# Design review: a nanobody against a gammaproteobacterial phosphatase

Target phosphatase: MKVDLHTHSTVSDGELSPADLLGCACDAGVELLAITDHDTLDGYAQASSINSGCELLAGIELSTNWRSVGIHVVGLNISPDNPVLLEGIRQQKSARADRAATIAERLEKAGFPDTLAGAQLVAGKAILGRPHFATYLVESGQVKDIQTTFRKYLGRGKIGDVRENWAPLGDVIAWISAAGGHAILAHPAKYKLTNLKLEELVRDFRAEGGHALEVISGRQDSALTGRLARLAKRQGLMASAGSDFHQPSPHHAGPGEIDPLPQVCKPVWEAW

Starting nanobody: EVQLVESGGGLVQAGGSLRLSCVASGIDIINDVLAWYRQPPGNERDWVATIIDHHLIYADSVKGRFTVSRDNAKNTLYLQMNSLEPEDTATYYCWDYEPDIWGQGTLVTVSS

Backbone model:
């Protein structure tokens, strides 16, 4: 089965509409697709009525924290009308708006007033975050370049490095489980953790009721895939796979352009 | 140990193309904040382009001519440079925001 269980549309930070993303995935031979936009089901909702050659699975990518590290949990095969999950999504949307407002307030104290509207204009329909504030500051001529925005204002430990106020990891996993779905720890290599810390994260994720590790994320080095596959097996987790598709590029995975899972893995989609 | 190593520089005639590579070791560059900078002879280092997660931003002087991409499987950042002009002559550096490191640079010379 050719799957892609991690993609983004224009509903969050991708470049293809949900309809175009679904069409592109079907044309690439994907049999099972999940549109997993950040903290929203709207990407799934917009594509769910479209007749296509491939199955669309209800999915979402939920933001949370592990200790002081921002992480993502993909929810797959969820009931999209589940009230526990819908209230969790509302909570996440509020947290995102509060964080953006706080970033703007702190940038004003640093001498950059009215950045919220400018950053929002840059983001358009995408999830508003530090890159959009950075882009606005550079494009408006207020800061010289992107490195300077992060080095002085938006990087780790700087005034605009506002801590994410996401729901705890256990809550996010519980929302997915309440909706009848499976919780997947997304792109585990992205978090810049040592091997020891990554093992601790995966252990804690499992202990909170998590179901699978995303062993394949996009075009990925086979040594890393092997390491993540062994980690999933050691921790008693199933495995997921996705392109983490955001935009067409000759250098990034298109929808479904991912390697097969290692044979040692237990694919999460076999549970459905 | 974390390193960034640029390659692909050289001498090229105006109007030509080059592709620069920046290979990372000791870290994974997946979804990192990465950039290309250049330092023309006798001048300060200038920003060229940035990739933040999947968001691409270019300096006005290179828009439409230069393309940044990232190959996560090879842990490599690329800069495709087309329609090169003598003003593009510089040492080109890659930069990783975290852990805030630079490569040693690769020289590009564009002859008229």
């Amino acid at each position: 089965m050719k799957v892609d269980l991690h993609t983004h549309s224009t509903v969050s930070d991708g470049e293809l509409s949900p309809a175009d993303l679904l069409g592109c995935a079907c044309d690439a031979g994907v049999e099972l697709l999940a549109i997993t936009d950040h903290d929203t089901l709207d990407g799934y909702a917009q594509a769910s009525s479209i007749n296509s050659g491939c199955e669309l699975l209800a999915g979402i990518e939920l933001s949370t924290n592990w200790r002081s590290v921002g992480i993502h949990v993909v929810g797959l095969n969820i009931s999209p009308d589940n009230p526990v999950l819908l209230e969790g999504i509302r909570q996440q949307k509020s947290a995102r708006a509060d964080r953006a407002a706080t970033i703007a307030e702190r940038l004003e104290k640093a001498g950059f007033p009215d950045t919220l509207a400018g950053a929002q204009l840059v983001a358009g329909k995408a999830i508003l975050g530090r890159p959009h504030f950075a882009t606005y500051l550079v494009e408006s001529g207020q800061v010289k370049d992107i490195q300077t925005t992060f080095r002085k204002y938006l990087g780790r430990g700087k005034i605009g490095d506002v801590r994410e106020n996401w729901a705890p990891l256990g809550d996010v996993i519980a929302w997915i489980s309440a909706a009848g779905g499976h919780a997947i720890l997304a792109h585990p290599a992205k978090y810049k953790l040592t091997n020891l810390k990554l093992e601790e994260l995966v252990r804690d994720f499992r202990a909170e009721g998590g179901h699978a590790l995303e062993v394949i994320s996009g075009r990925q080095d086979s040594a890393l895939t092997g390491r993540l596959a062994r980690l999933a097996k050691r921790q008693g987790l199933m495995a997921s796979a996705g392109s983490d598709f955001h935009q067409p590029s000759p250098h990034h995975a298109g929808p479904g352009e991912i390697d097969p899972l290692p044979q040692v893995c237990k694919p999460v989609w076999e549970a459905w | 140990e974390v390193q960034l190593v640029e390659s692909g520089g050289g001498l090229v005639q105006a109007g030509g193309s080059l592709r620069l590579s920046c290979v990372a070791s000791g870290i994974d560059i997946i979804n990192d904040v990465l950039a290309w900078y250049r330092q023309p002879p006798g001048n300060e280092r200038d920003w060229v382009a940035t990739i933040i997660d999947h968001h691409l931003i270019y300096a006005d002087s290179v828009k439409g001519r230069f393309t940044v991409s990232r190959d996560n499987a090879k842990n490599t950042l690329y800069l495709q440079m087309n329609s090169l002009e003598p003003e593009d002559t510089a040492t080109y550096y890659c930069w990783d925001y975290e852990p805030d490191i630079w490569g040693q640079g690769t020289l590009v010379t564009v002859s008229s």

The site combines a helical face of the target, including P131, T135, I146, Q147 and F150, with loops carrying K192, H246 and H251. The starting binder sets I52, T50 and Y97 against target P131, I146 and F150, respectively, while its D32 and E98 form salt bridges with target K192 and R156. Numbering is sequential along each chain and follows no antibody scheme.

All structures and outcomes here are computed, not measured, and real binding may differ. Each candidate is compared with the working design, the best one so far.

## 1. H55F

Binder H55, in CDR2, only grazes target T135. With H55F, the candidate is predicted to outperform the starting design.

F55 packs against target D13 and H132, probably because the larger, nonpolar ring fills this spot more fully. Elsewhere, binder I30 gains contact with target K192, while binder W47 and A73 lose contacts with target D145 and R219. The swap is kept.

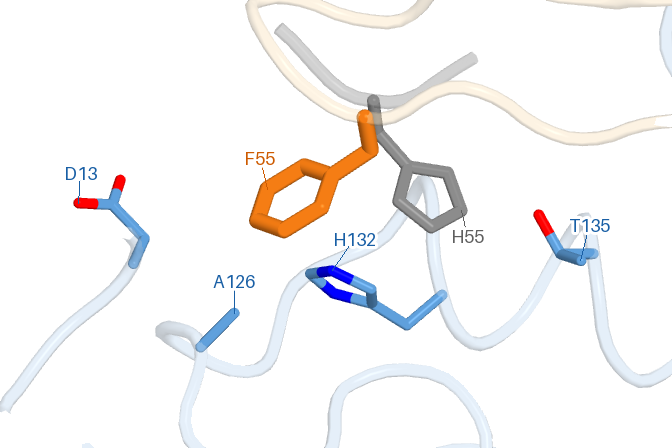
H55F near target D13, H132 and T135, with the old side chain in gray, the new one in orange and target residues in blue. Dashes in these pictures mark polar contacts in a single prediction; the text goes by what most predictions agree on, which may be fewer bonds.

## 2. V33I

Binder V33, in CDR1, is just within reach of target F150. After V33I, the binder is expected to hold the target more tightly than the working design does.

I33 packs against F150. Its extra carbon likely closes a small hydrophobic gap beside the ring. The swap carries forward.

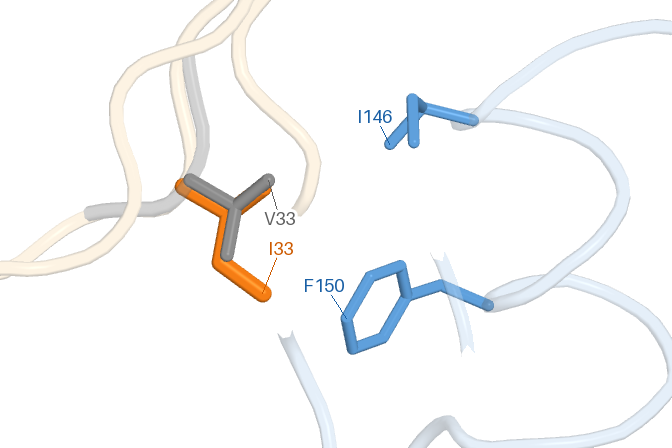
V33I beside target I146 and F150.

## 3. I27W and H54Y

Binder I27, in CDR1, has no consistent target contact, and H54, in CDR2, rests on target H246. When both swaps are introduced, predicted binding improves.

W27 also makes no lasting contact, while Y54 keeps H246 and adds target Q247 and H252. The longer aromatic side chain plausibly spans these loops better, but neither swap is tested alone. Both are kept.

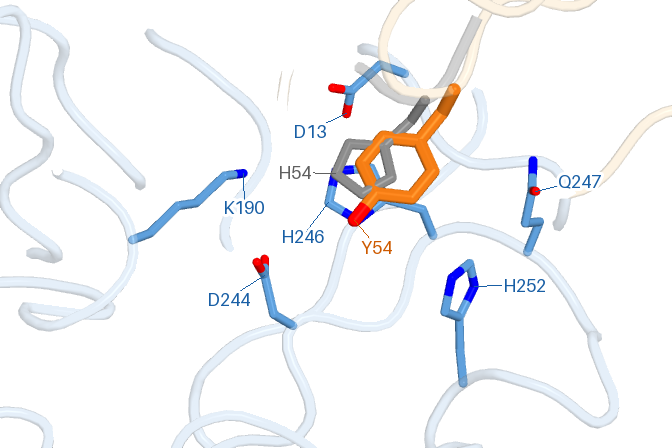
H54Y with target H246, Q247 and H252.

## 4. W95T

Binder W95, in CDR3, packs against target Q147. Comparing W95T with the working design, the predicted advantage goes to the candidate.

T95 hydrogen-bonds to target R151. Q147 gains a backbone hydrogen bond with binder I33 and packs against binder A35 and Y37, though its own backbone loses a bond to Y37. Binder W47 and I57 lose contacts with target V138 and T135. Removing the bulky indole seems to let Q147 settle closer to CDR1. This becomes the working design.

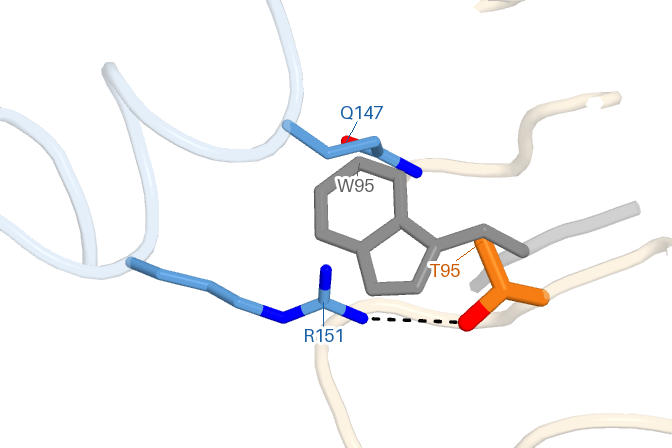
W95T near target Q147 and R151.

## 5. L34P

Binder L34, in CDR1, brushes target Q147. If L34P goes ahead, the working design is expected to remain by far the better binder.

No reliable bound arrangement emerges. Proline removes a backbone NH and restricts the chain, which might disturb neighboring I33 and A35 in this background. The swap is set aside.

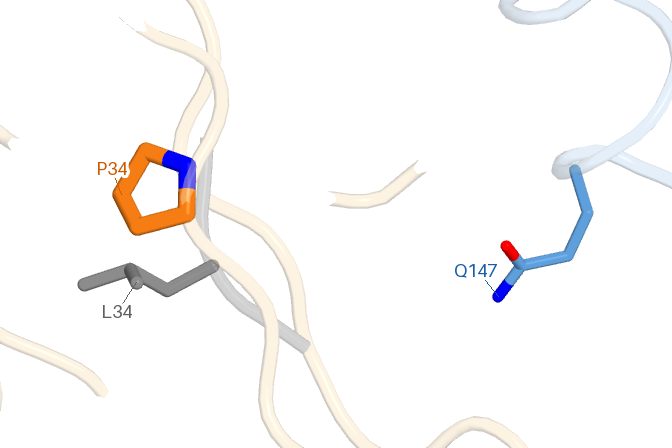
L34P near target Q147.

## 6. I29M, T50I, F55Y and D96E

Binder I29 grazes target K192, T50 packs on target I146, and F55 lies against target P131 and H132. Binder D96 has a backbone hydrogen bond with target R151. After the four swaps, the modelled hold is much looser.

The binder cannot be placed with confidence, and no single swap can be blamed. None is kept.

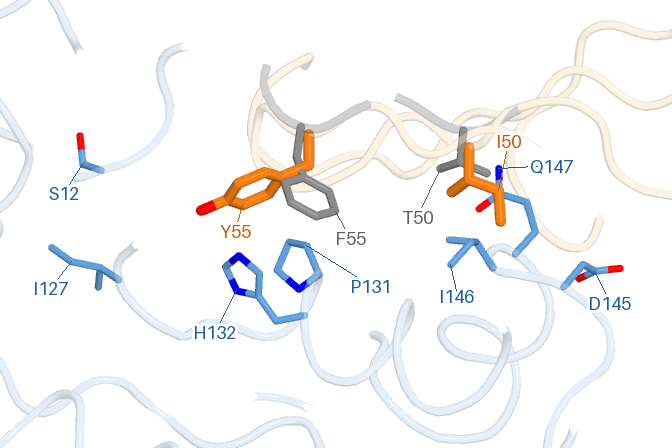
F55Y and T50I laid onto the earlier design's pose, near target P131, H132, I146 and Q147.

## 7. D96R

Binder D96, in CDR3, meets target R151 through a backbone hydrogen bond. When D96R is introduced, predicted binding is greatly weakened.

R96 has no steady contact. Binder I33 and A35 lose their links to target Q147, and binder Y97 loses a hydrogen bond to target R156. New contacts from binder R19 to target H251 and from Y97 to Q147 apparently do not compensate. Reversing the charge near R151 may shift CDR3 in this background. The working design stands.

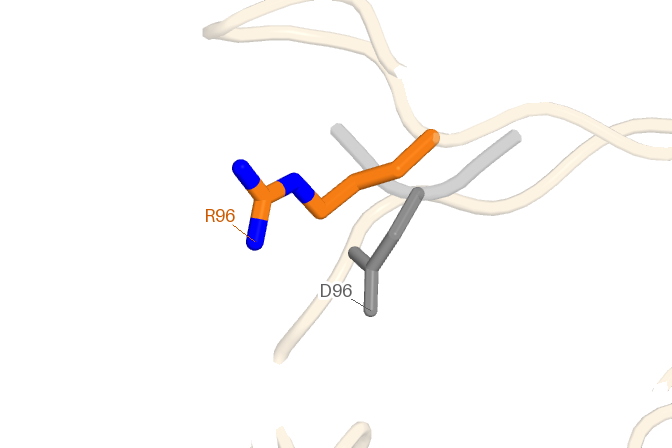
D96R, with no target residue close enough to draw.

## 8. L34P and D96R

Here the swaps are paired, replacing binder L34 at the edge of target Q147 and binder D96 at target R151. The predicted comparison strongly favors the working design.

There is no dependable pose, so neither swap appears to rescue the other. The pair is set aside.

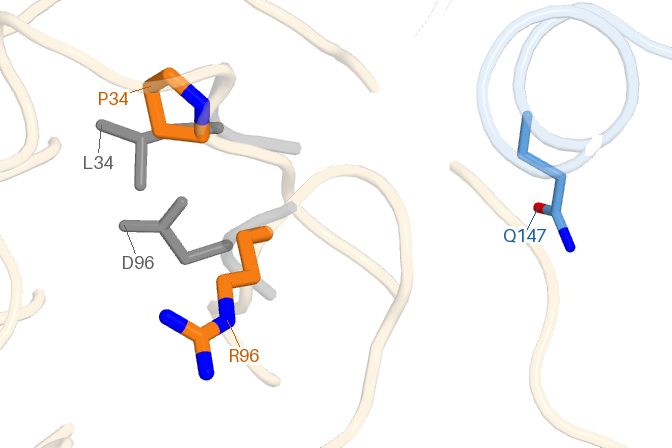
D96R and L34P, with target Q147.

## 9. D28P, I33V, I52L and F55L

Binder D28 packs on target K192 and shares a backbone hydrogen bond with it. Binder I33, I52 and F55 together cover target P131, H132 and F150. With these swaps, the working design is predicted to be much the stronger binder.

No trustworthy complex forms. I33V undoes an earlier gain and F55L removes a ring, so poorer packing is plausible, though the effects cannot be separated. None carries forward.

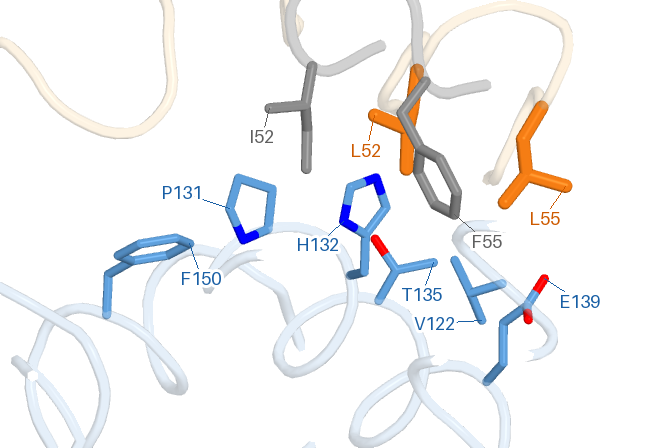
I52L and F55L near target P131, H132 and F150.

## 10. I52L

Binder I52, in CDR2, packs against both target P131 and F150. After I52L, the binder is expected to hold on far more loosely.

Its placement becomes uncertain. Leucine is the same size but branches farther from the backbone, which suggests that shape matters here as well as hydrophobicity. This swap alone could account for candidate 9. I52 stays.

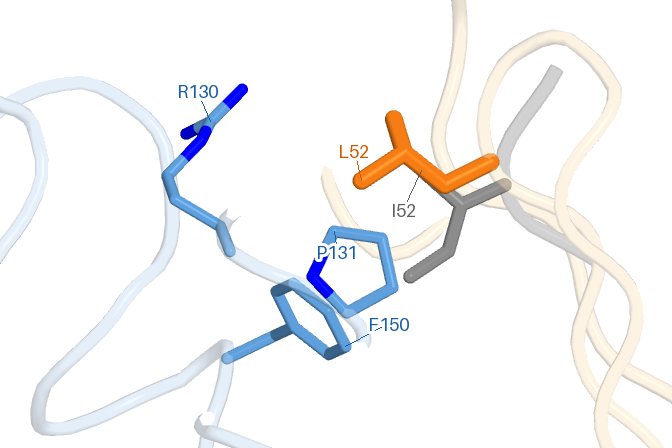
I52L near target R130, P131 and F150.

## 11. D28T and D96R

Binder D28 contacts target K192, and binder D96 contacts target R151. With both swaps, predicted binding weakens, though less than with D96R alone.

T28 retains the backbone bond to K192 but not the packing, and R96 has no stable partner. Binder Y37 and Y97 gain hydrogen bonds to target Q147 and F150, but binder I33 and A35 again lose Q147, a likely part of the cost. The working design is unchanged.

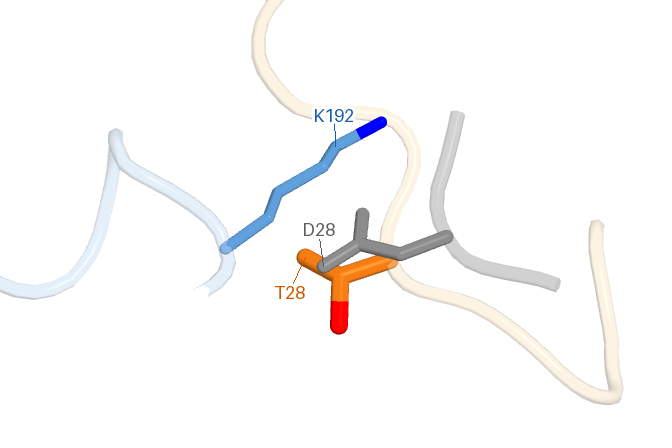
D28T beside target K192.

## 12. D28T

Binder D28, in CDR1, has both packing and a backbone hydrogen bond with target K192. For D28T alone, the predicted advantage lies with the working design.

T28 keeps the packing but loses the bond. Giving up a negative charge near the lysine may also cost something in this background. The swap is set aside.

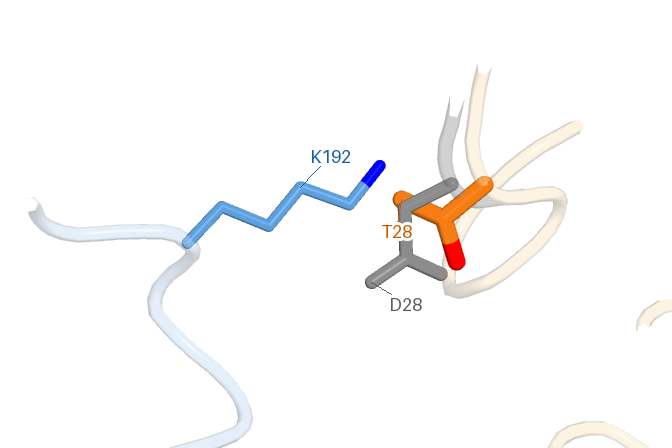
D28T on its own, with target K192.

## 13. D28T, L34P, D96R and D100E

Binder D28 contacts target K192, L34 brushes target Q147, and D96 and D100 engage target R151, the latter through a salt bridge. If all four swaps go ahead, the working design is predicted to be outperformed.

E100 keeps the salt bridge, and binder T50 gains a hydrogen bond to Q147. T28 and P34 make no steady contact, R96 only skims Q147, and binder I30 loses target K190 and K192.

Three of these swaps are unfavorable alone. Glutamate's longer reach may suit a rearranged CDR3, but D100E is never isolated and the contacts do not explain the reversal. All four carry forward together.

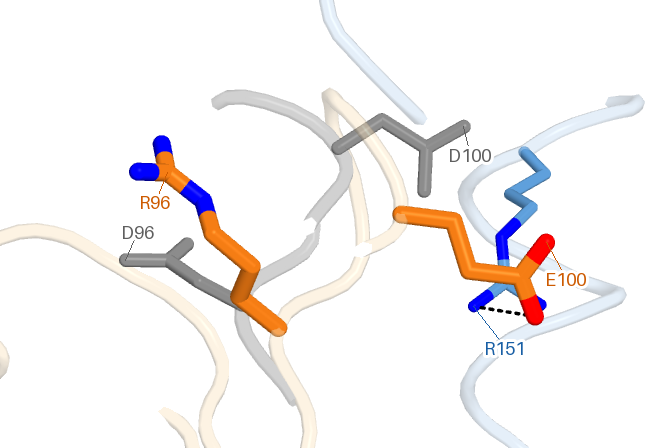
D100E and D96R, with target R151.

## 14. A35G, Y54R, L56I and Y97F

Binder A35 packs on target Q147, Y54 engages target H246 and Q247, and L56 grazes Q247. Binder Y97 lies against target F150, R151 and G155. After these swaps, the expected hold is far looser.

No credible pose results. Losing the A35 methyl or the Y54 ring could matter, but the cause is unresolved. None is kept.

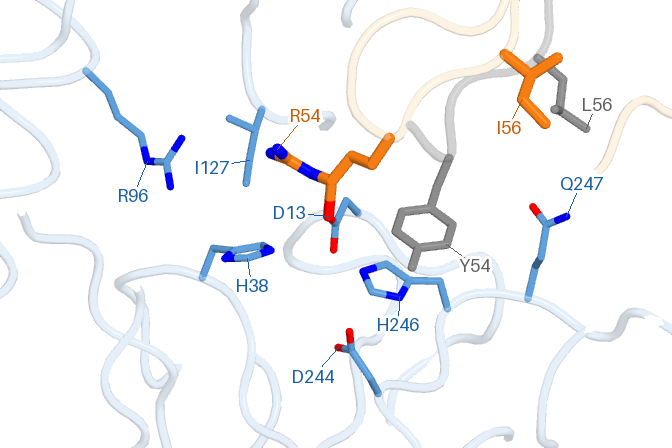
Y54R and L56I near target D244, H246 and Q247.

## The resulting design

Candidate 13 is the best overall, with a confidently modelled interface and much better predicted binding than the start. It carries I27W, D28T, V33I, L34P, H54Y, H55F, W95T, D96R and D100E.

Final sequence: EVQLVESGGGLVQAGGSLRLSCVASGWTIINDIPAWYRQPPGNERDWVATIIDYFLIYADSVKGRFTVSRDNAKNTLYLQMNSLEPEDTATYYCTRYEPEIWGQGTLVTVSS

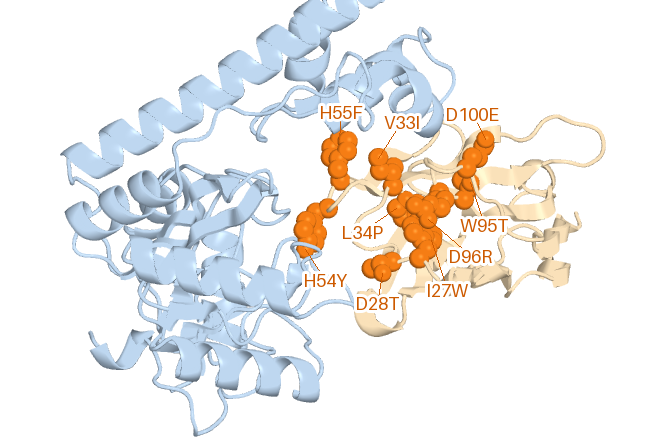
The final complex, with the target in pale blue, the binder in pale orange and side chains that differ from the start as orange spheres.

## What this target wants

The predictions favor closely fitted hydrophobic side chains on the helical face: binder I33 and I52 against target F150, I52 and F55 against target P131, and F55 against target H132. Aromatic binder Y54 covers target H246, and Y97 covers target F150 and R151.

Target Q147 appears to want room and polar partners. Small, polar threonine is preferred to tryptophan at binder position 95, and Q147 ends up hydrogen-bonded to binder I33 and T50, with A35 and Y37 packed alongside. An acidic side chain at binder position 100 pairs with target R151.

The predictions argue against leucine at binder position 52, and against D28T, L34P or D96R taken singly. Those three are favored only as a set with D100E, so they are best carried as a unit.